Minibinder design against a mycobacterial CdiI immunity protein

The binder covers a largely hydrophobic, mostly helical patch on a CdiI immunity protein domain-containing protein from Mycobacteriaceae, with loops and charged side chains around its edge. It is a minibinder of 67 residues. All structures and effects here come from computational prediction, and none has been confirmed by experiment.

Target sequence: MASTYRETINHEELEIVAWGFLRSEFTSQIYSDWPIDRRVDAYLLHYGPTRLLNDGSAYNALIDCIMANIGPALRNEPGSAPEG

Starting binder: SIIADLVGLLHALIKYGQDRLAGIRASGDTSKAAKADIKSIKSKMRPLRSTLPEGQRALAEERARNQ

Structure prediction before any mutation:
């Protein structure tokens, strides 16, 4: 029932943030000792939107979007794409 | 390389899902909500497990190009 009125974060925005994370430096093996939560927190603090840090259900949905989009991210890797 | 980084992230996401499942199982919680959560986590992990061999193949191809 209802999603209680959707505040300011919708599914399309979560997808944009998830793709930003997947293309960011926080996927690098330099951060291999950081659990996923720590990497995502750092991404949000550096690039925003920081309001996701305060909304646990939106934050969890962001993790789900990352899980859903890592496959497409692998296939869209710049080193194998024409522009790259 | 970016492919190697993303393969590493895949391993970390699969471990994250496995750890969540193990935590629910260890808690002994058999409620309807816990069973729904287990089902949800498994369904999100299934595509990760399919994607891992794709990433490993892409990494092997990258290594072959660099010979």
């Amino acid at each position: 029932m209802a999603s209680t009125y959707r505040e300011t974060i919708n599914h399309e925005e979560l997808e944009i943030v998830a793709w930003g994370f997947l293309r960011s430096e926080f996927t690098s093996q330099i951060y291999s000792d950081w659990p996923i939560d720590r990497r995502v927190d750092a991404y949000l603090l550096h690039y925003g939107p920081t309001r996701l840090l305060n909304d646990g259900s939106a934050y969890n949905a962001l993790i789900d979007c990352i899980m859903a989009n890592i496959g497409p991210a692998l296939r869209n890797e710049p080193g194998s794409a024409p522009e790259g | 390389s970016i492919i190697a980084d993303l393969v590493g992230l895949l391993h970390a996401l699969i471990k994250y899902g496995q750890d969540r499942l193990a935590g629910i199982r260890a808690s002994g919680d058999t409620s309807k909500a816990a069973k729904a959560d287990i089902k949800s986590i498994k369904s999100k992990m299934r595509p990760l497990r399919s994607t891992l061999p794709e990433g490993q193949r892409a990494l092997a191809e990258e290594r072959a190009r660099n010979q």

In the starting model, the binder's first helix lays L6, L9, L10, A12 and L13 across target F21, T27, I36, M67, I70, A73 and L74. Its D5 hydrogen-bonds to the backbone of target Q29. The second helix sets L48 against target M67, while K44 and E54 form salt bridges with target D64 and R75, respectively. Each mutant is built on and compared with the baseline, meaning the best design up to that point. Residues belong to the binder unless marked as the target's.

Mutant 1. M45L changes a methionine in the second helix that makes no lasting contact with the target. Binding is predicted to be tighter than in the starting design. L45 does not engage the target either, so the contacts leave the gain unexplained, though a less flexible side chain may steady the binder's fold. M45L enters the baseline.

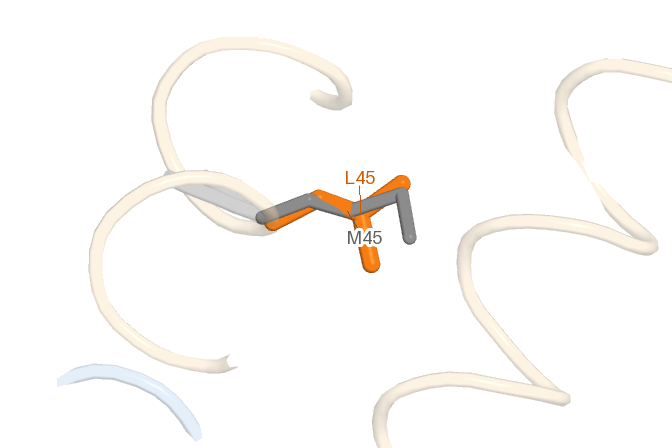
M45L, with no target residue near enough to draw; close-ups show the old side chain in gray, the new one in orange and target residues in blue. Throughout, dashed lines are the polar contacts of just the one model drawn; some don't hold up in repeat predictions, and the text doesn't count them.

Mutant 2. L48, in the second helix, rests against target M67. Introduce L48K and the result is a steep decline in predicted binding. The lysine still reaches M67, while Y16 shifts from that residue to target D37. A charged group is probably a poor substitute for leucine beside this nonpolar side chain. The baseline keeps L48.

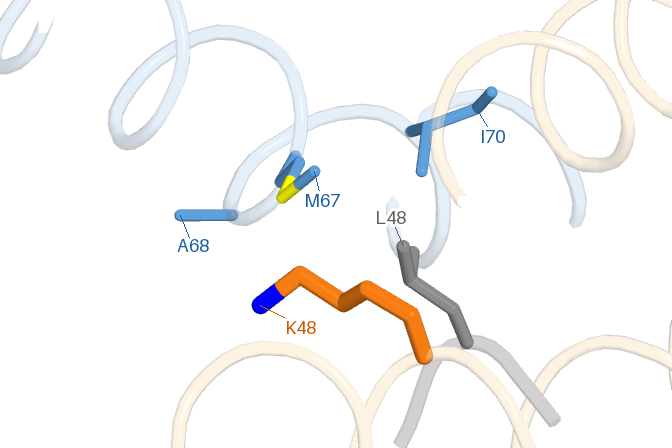
L48K beside target M67, A68 and I70.

Mutant 3. A12V enlarges a first-helix residue that touches target I36. Relative to the baseline, it seems to leave modelled complex formation about the same. Valine adds target P35, and I3 picks up target S80. There appears to be room for a branched side chain here, but the extra contact brings no clear benefit, and the change is not adopted.

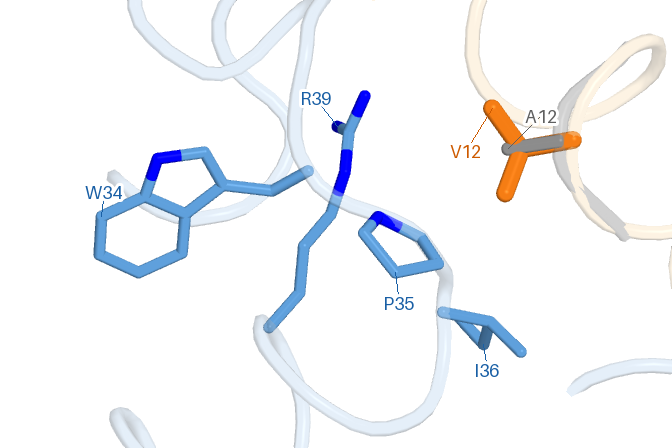
A12V with target W34, P35, I36 and R39.

Mutant 4. L13M alters the middle of the first helix, where leucine sits among target I36, I66, M67 and I70. The variant's predicted binding falls far short of the baseline's. Methionine meets the same residues, so the contacts alone do not account for the loss. The hollow may suit leucine's particular shape better than a longer, more flexible chain. L13 stays.

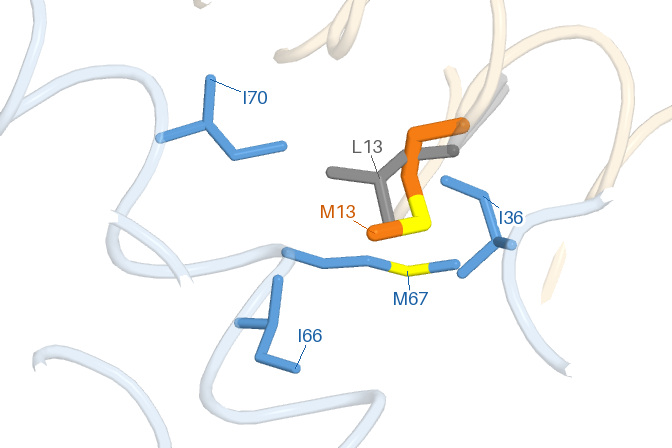
L13M among target I36, I66, M67 and I70.

Mutant 5. D5 lies against target T27 and S28 and hydrogen-bonds to the backbone of target Q29. Placed in the baseline, D5Q appears unfavorable to predicted binding. Glutamine keeps T27 and S28, but its hydrogen bond goes to the backbone of S28. The extra methylene probably carries the polar group beyond the best position against this loop. D5 is retained.

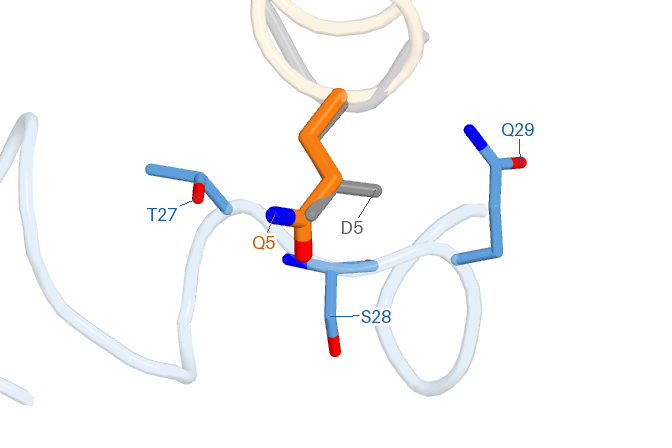
D5Q next to target T27, S28 and Q29.

Mutant 6. D5H puts a ring in place of the same aspartate, with its hydrogen bond to the target Q29 backbone. In the prediction, this binder underperforms the baseline. Histidine touches target S28 and Q29 but loses both target T27 and the hydrogen bond. The ring likely cannot present a polar atom where aspartate does, and the baseline is unchanged.

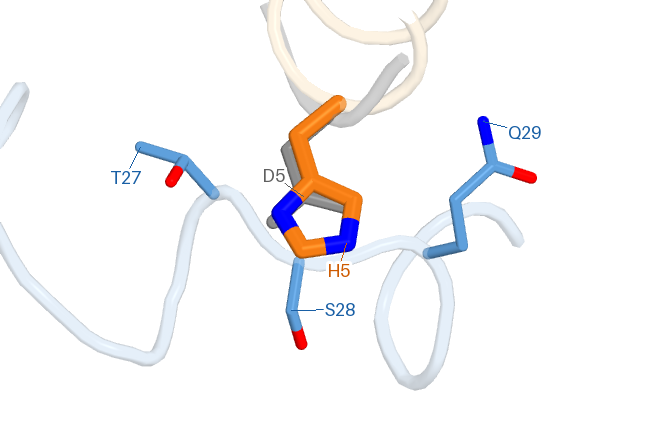
D5H alongside target T27, S28 and Q29.

Mutant 7. K44Y replaces a second-helix lysine that lies along target D64 and M67 and forms a salt bridge with D64. The complex is predicted to be much looser than the baseline's. Tyrosine touches both residues but has no positive charge to offer D64, which suggests that the charge pairing matters more here than covering the surface. K44 stays.

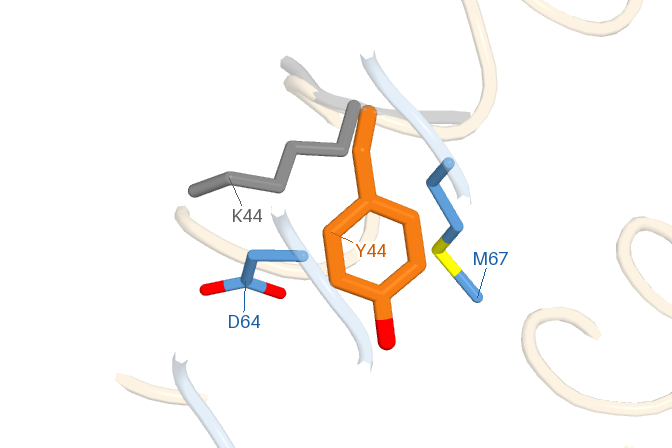
K44Y facing target D64 and M67.

Mutant 8. L9E+A58S changes a leucine surrounded by target F21, T27, I36, R39 and I70, along with a second-helix alanine that has no regular target contact. Together they bring a decline in predicted binding. E9 keeps the other neighbors and forms a salt bridge with target R39, while A12 loses target I36 and S58 stays out of contact. The bridge may not repay the cost of burying a carboxylate among nonpolar groups, although neither change is tested alone. Both are dropped.

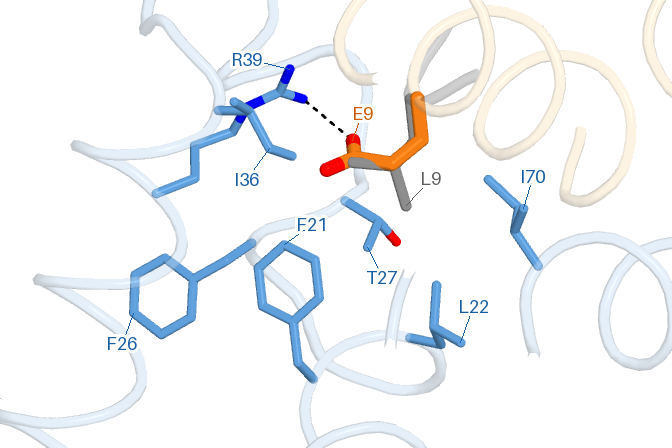
L9E near target F21, T27, I36, R39 and I70.

Mutant 9. I2F+A4Y places aromatic rings near the binder's N-terminus, where I2 touches target E77 and A4 makes a backbone hydrogen bond with target Q29. Relative to the baseline, the pair seems to disfavor complex formation in the model. F2 still meets E77, and Y4 leans on Q29 without the hydrogen bond. Losing that bond could explain the decline, but the two effects cannot be separated. Neither change is kept.

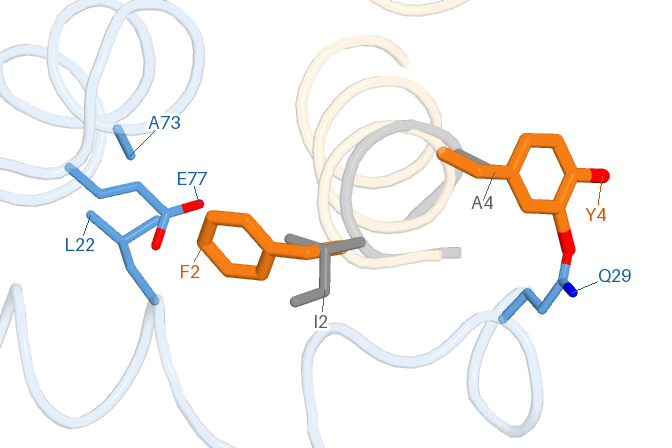
I2F+A4Y with target L22, Q29, A73 and E77.

Mutant 10. D5N removes the charge from the aspartate that contacts target T27, S28 and the Q29 backbone. Its predicted binding parallels the baseline's. Asparagine preserves all of these interactions, including the hydrogen bond. Taken with glutamine and histidine, this suggests that length and hydrogen-bond geometry count for more than charge at position 5. The baseline keeps D5.

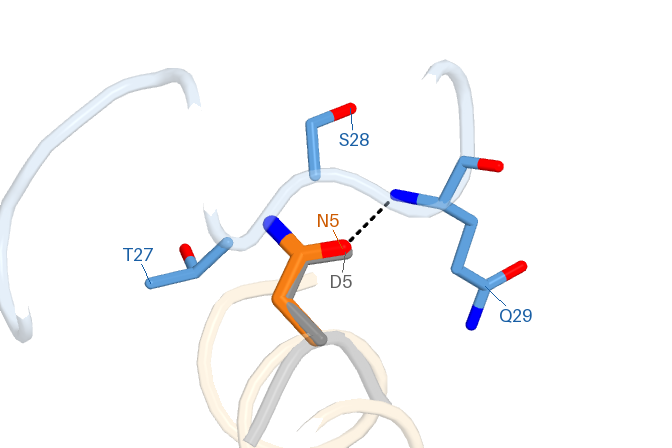
D5N beside target T27, S28 and Q29.

Mutant 11. L10W+E54Q changes a leucine resting on target I70 and the glutamate paired with target R75. The combination appears strongly unfavorable to predicted binding. W10 spreads over target I70, G71 and L74, while Q54 loses the salt bridge and only grazes L74. I3 also gains target L74, and Y16 leaves target M67. Crowding by tryptophan, the missing charge pair or both could be responsible, and the baseline stands.

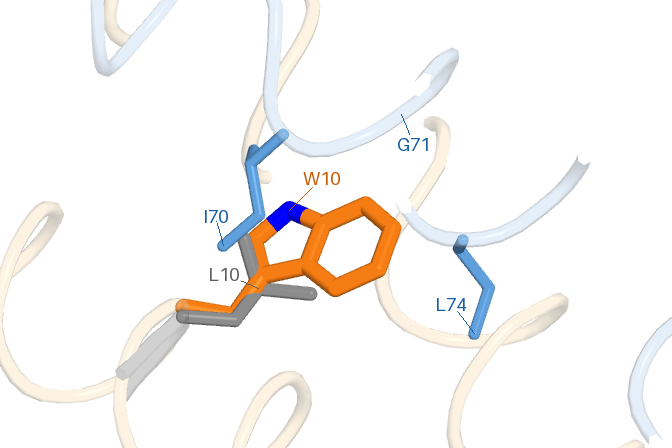
L10W against target I70, G71 and L74.

Mutant 12. D5N+G55N combines the amide at the target Q29 loop with a change to a second-helix glycine that just brushes target L74. The binder is predicted to perform far below the baseline. N5 keeps the aspartate's interactions and N55 presses against L74, but the E54 salt bridge to target R75 and the Y16 contact with target M67 disappear. Since D5N alone is about neutral, G55N is the likely cause, perhaps because a side chain here pushes the helix off the target. The pair is discarded.

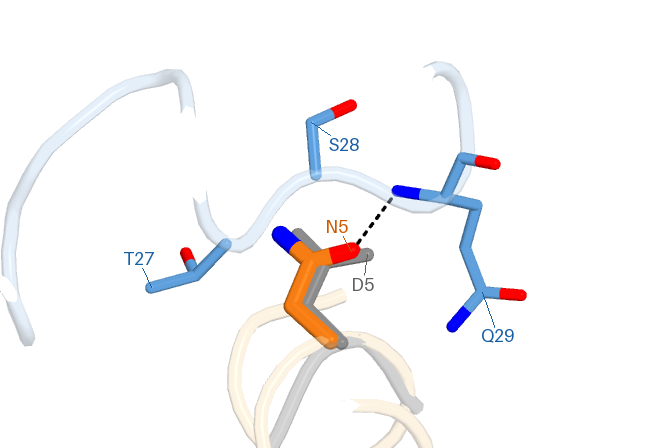
D5N, one change of the pair, with target T27, S28 and Q29.

Mutant 13. D37E lengthens an acidic residue in the binder's second helix that has no persistent contact with the target. Predicted binding is practically indistinguishable from the baseline's. E37 also stays clear of the target, as fits a conservative swap outside the interface. It is not carried forward.

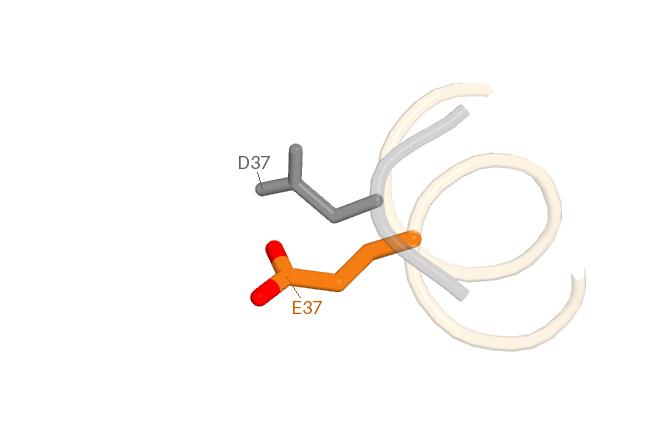
D37E, with no target residue close enough to be shown.

Mutant 14. L10E+A12V alters first-helix residues that touch target I70 and I36, respectively. Introducing both gives a large drop in predicted binding. E10 lies against target I70 and L74, V12 touches target I36, and Y16 loses target M67. A12V alone makes little difference on this baseline, which points to L10E, probably because its charge sits on a nonpolar surface without a partner. The baseline is unchanged.

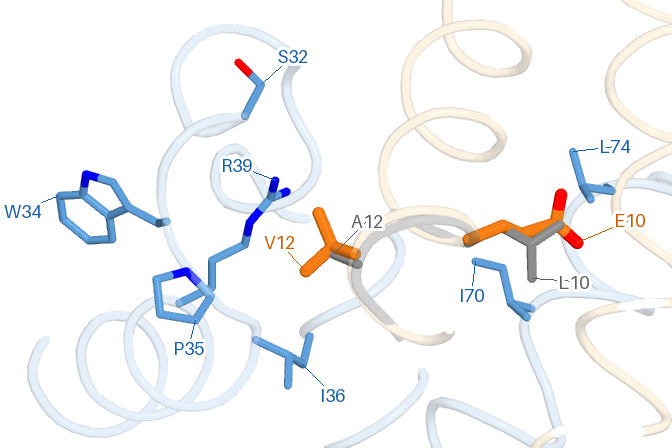
L10E+A12V near target P35, I36, R39, I70 and L74.

Mutant 15. G17L adds a side chain to the first helix where glycine makes only glancing contact with target M67. Relative to the baseline, it is predicted to favor complex formation. L17 settles against M67, and Y16 gives up its contact there. Leucine probably covers the methionine well and may also stabilize the helix. This result shows that losing the contact between Y16 and M67 need not be harmful in itself. G17L joins M45L in the baseline.

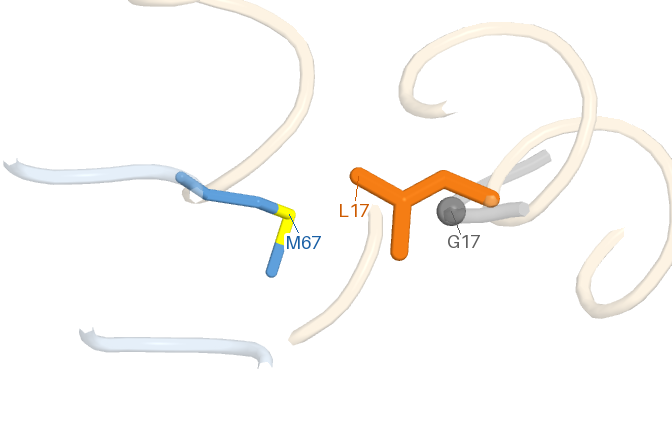
G17L next to target M67.

Mutant 16. A12V+P53A changes the alanine on target I36 and a second-helix proline with no sustained target contact. The variant's predicted binding outperforms the baseline's. V12 reaches target P35 as well as I36, and A53 stays off the target. E54 gains side-chain packing with target R75, while K44 loses target M67. Removing proline may let the helix seat E54 better. However, P53A is never tested alone, and the neutral result for A12V comes from a baseline without L17, so the credit stays with the pair. Both are carried forward.

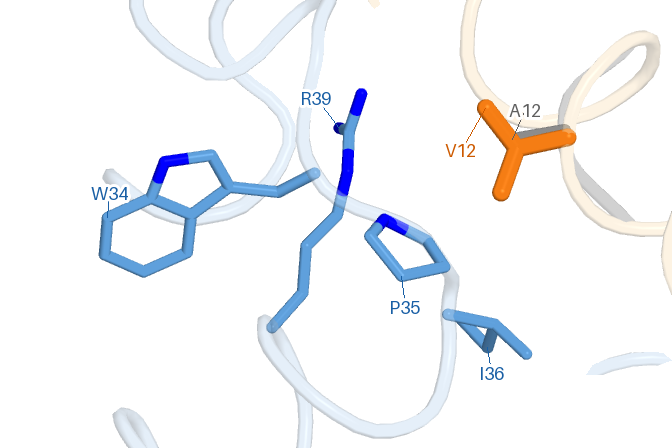
A12V, one change of the pair, with target W34, P35, I36 and R39.

Mutant 17. L6R replaces a first-helix leucine lying on target A73 and L74. It appears unfavorable to predicted binding. Arginine keeps both contacts, adds target I70 and hydrogen-bonds to the backbone of target A73 and E77. Meanwhile, L13 gains target I66 and L9 loses target R39. The new hydrogen bonds may not offset the cost of drawing a charged, flexible side chain out of water. L6 stays.

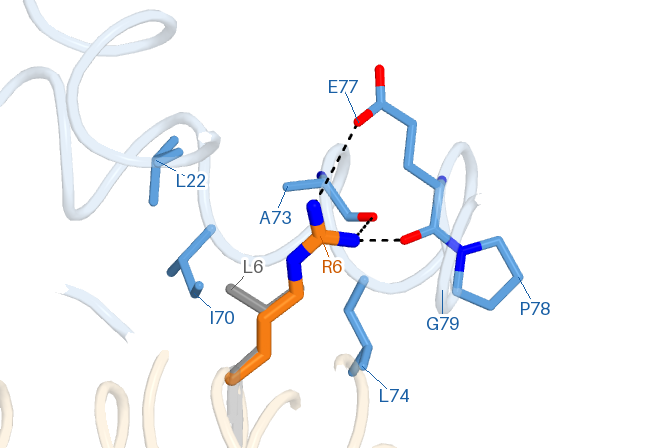
L6R among target I70, A73, L74 and E77.

Mutant 18. L13I+G55M changes the leucine contacting target I36, M67 and I70, and the glycine at the edge of target L74. In the prediction, the binder greatly underperforms the baseline. I13 loses I70, and M55 lies against L74. E54 no longer nestles against target R75, although K44 regains target M67. A poorer fit at 13 and crowding at 55 would each agree with earlier mutants, but neither change is isolated. Both are dropped.

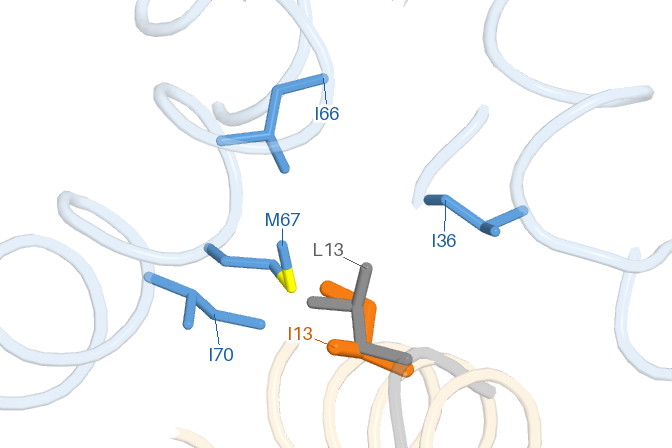
L13I with target I36, I66, M67 and I70.

The best design overall is mutant 16, which carries A12V+G17L+M45L+P53A. It is predicted to bind far better than the starting design, and its interface is modelled with confidence.

Final binder: SIIADLVGLLHVLIKYLQDRLAGIRASGDTSKAAKADIKSIKSKLRPLRSTLAEGQRALAEERARNQ

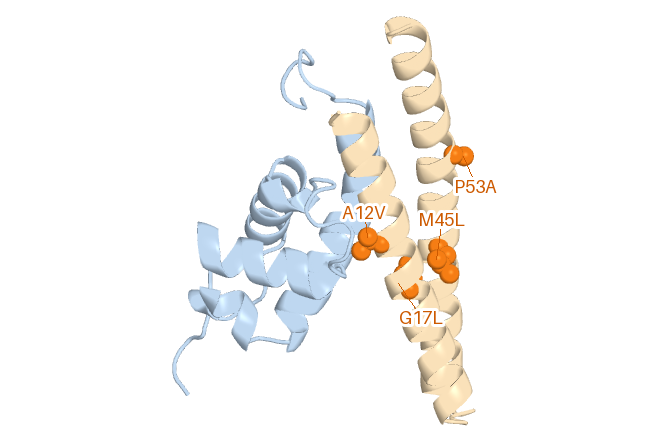
The final complex, with the target in pale blue, the binder in pale orange and side chains that differ from the start as orange spheres.

For this target, the predictions favor a nonpolar helical face with leucine at 6, 9, 10 and 13, covering target F21, I36, I70, A73 and L74. Target M67 is well served by leucines at 13, 17 and 48. Y16 completes the face against target I36 and I63, and alanine or valine fits at 12. Around the edge, the models favor a short hydrogen-bonding side chain at 5, aspartate or asparagine, for the target Q29 backbone, and a positive charge at 44 for target D64. Glutamate at 54 for target R75 is also worth keeping, though it is never changed alone. Away from the interface, leucine is favored at 45, as is alanine at 53 in combination with V12.

The predictions argue against charges on the nonpolar face, even when they bring a new salt bridge or hydrogen bond. They also disfavor methionine at 13 and longer or bulkier residues at 5. On the less direct evidence of paired changes, it is safer to keep glycine at 55 and to avoid isoleucine at 13 and aromatic rings at 2, 4 and 10. Added contacts alone are a poor guide to predicted binding on this surface, where the shape and polarity of each side chain appear to matter more.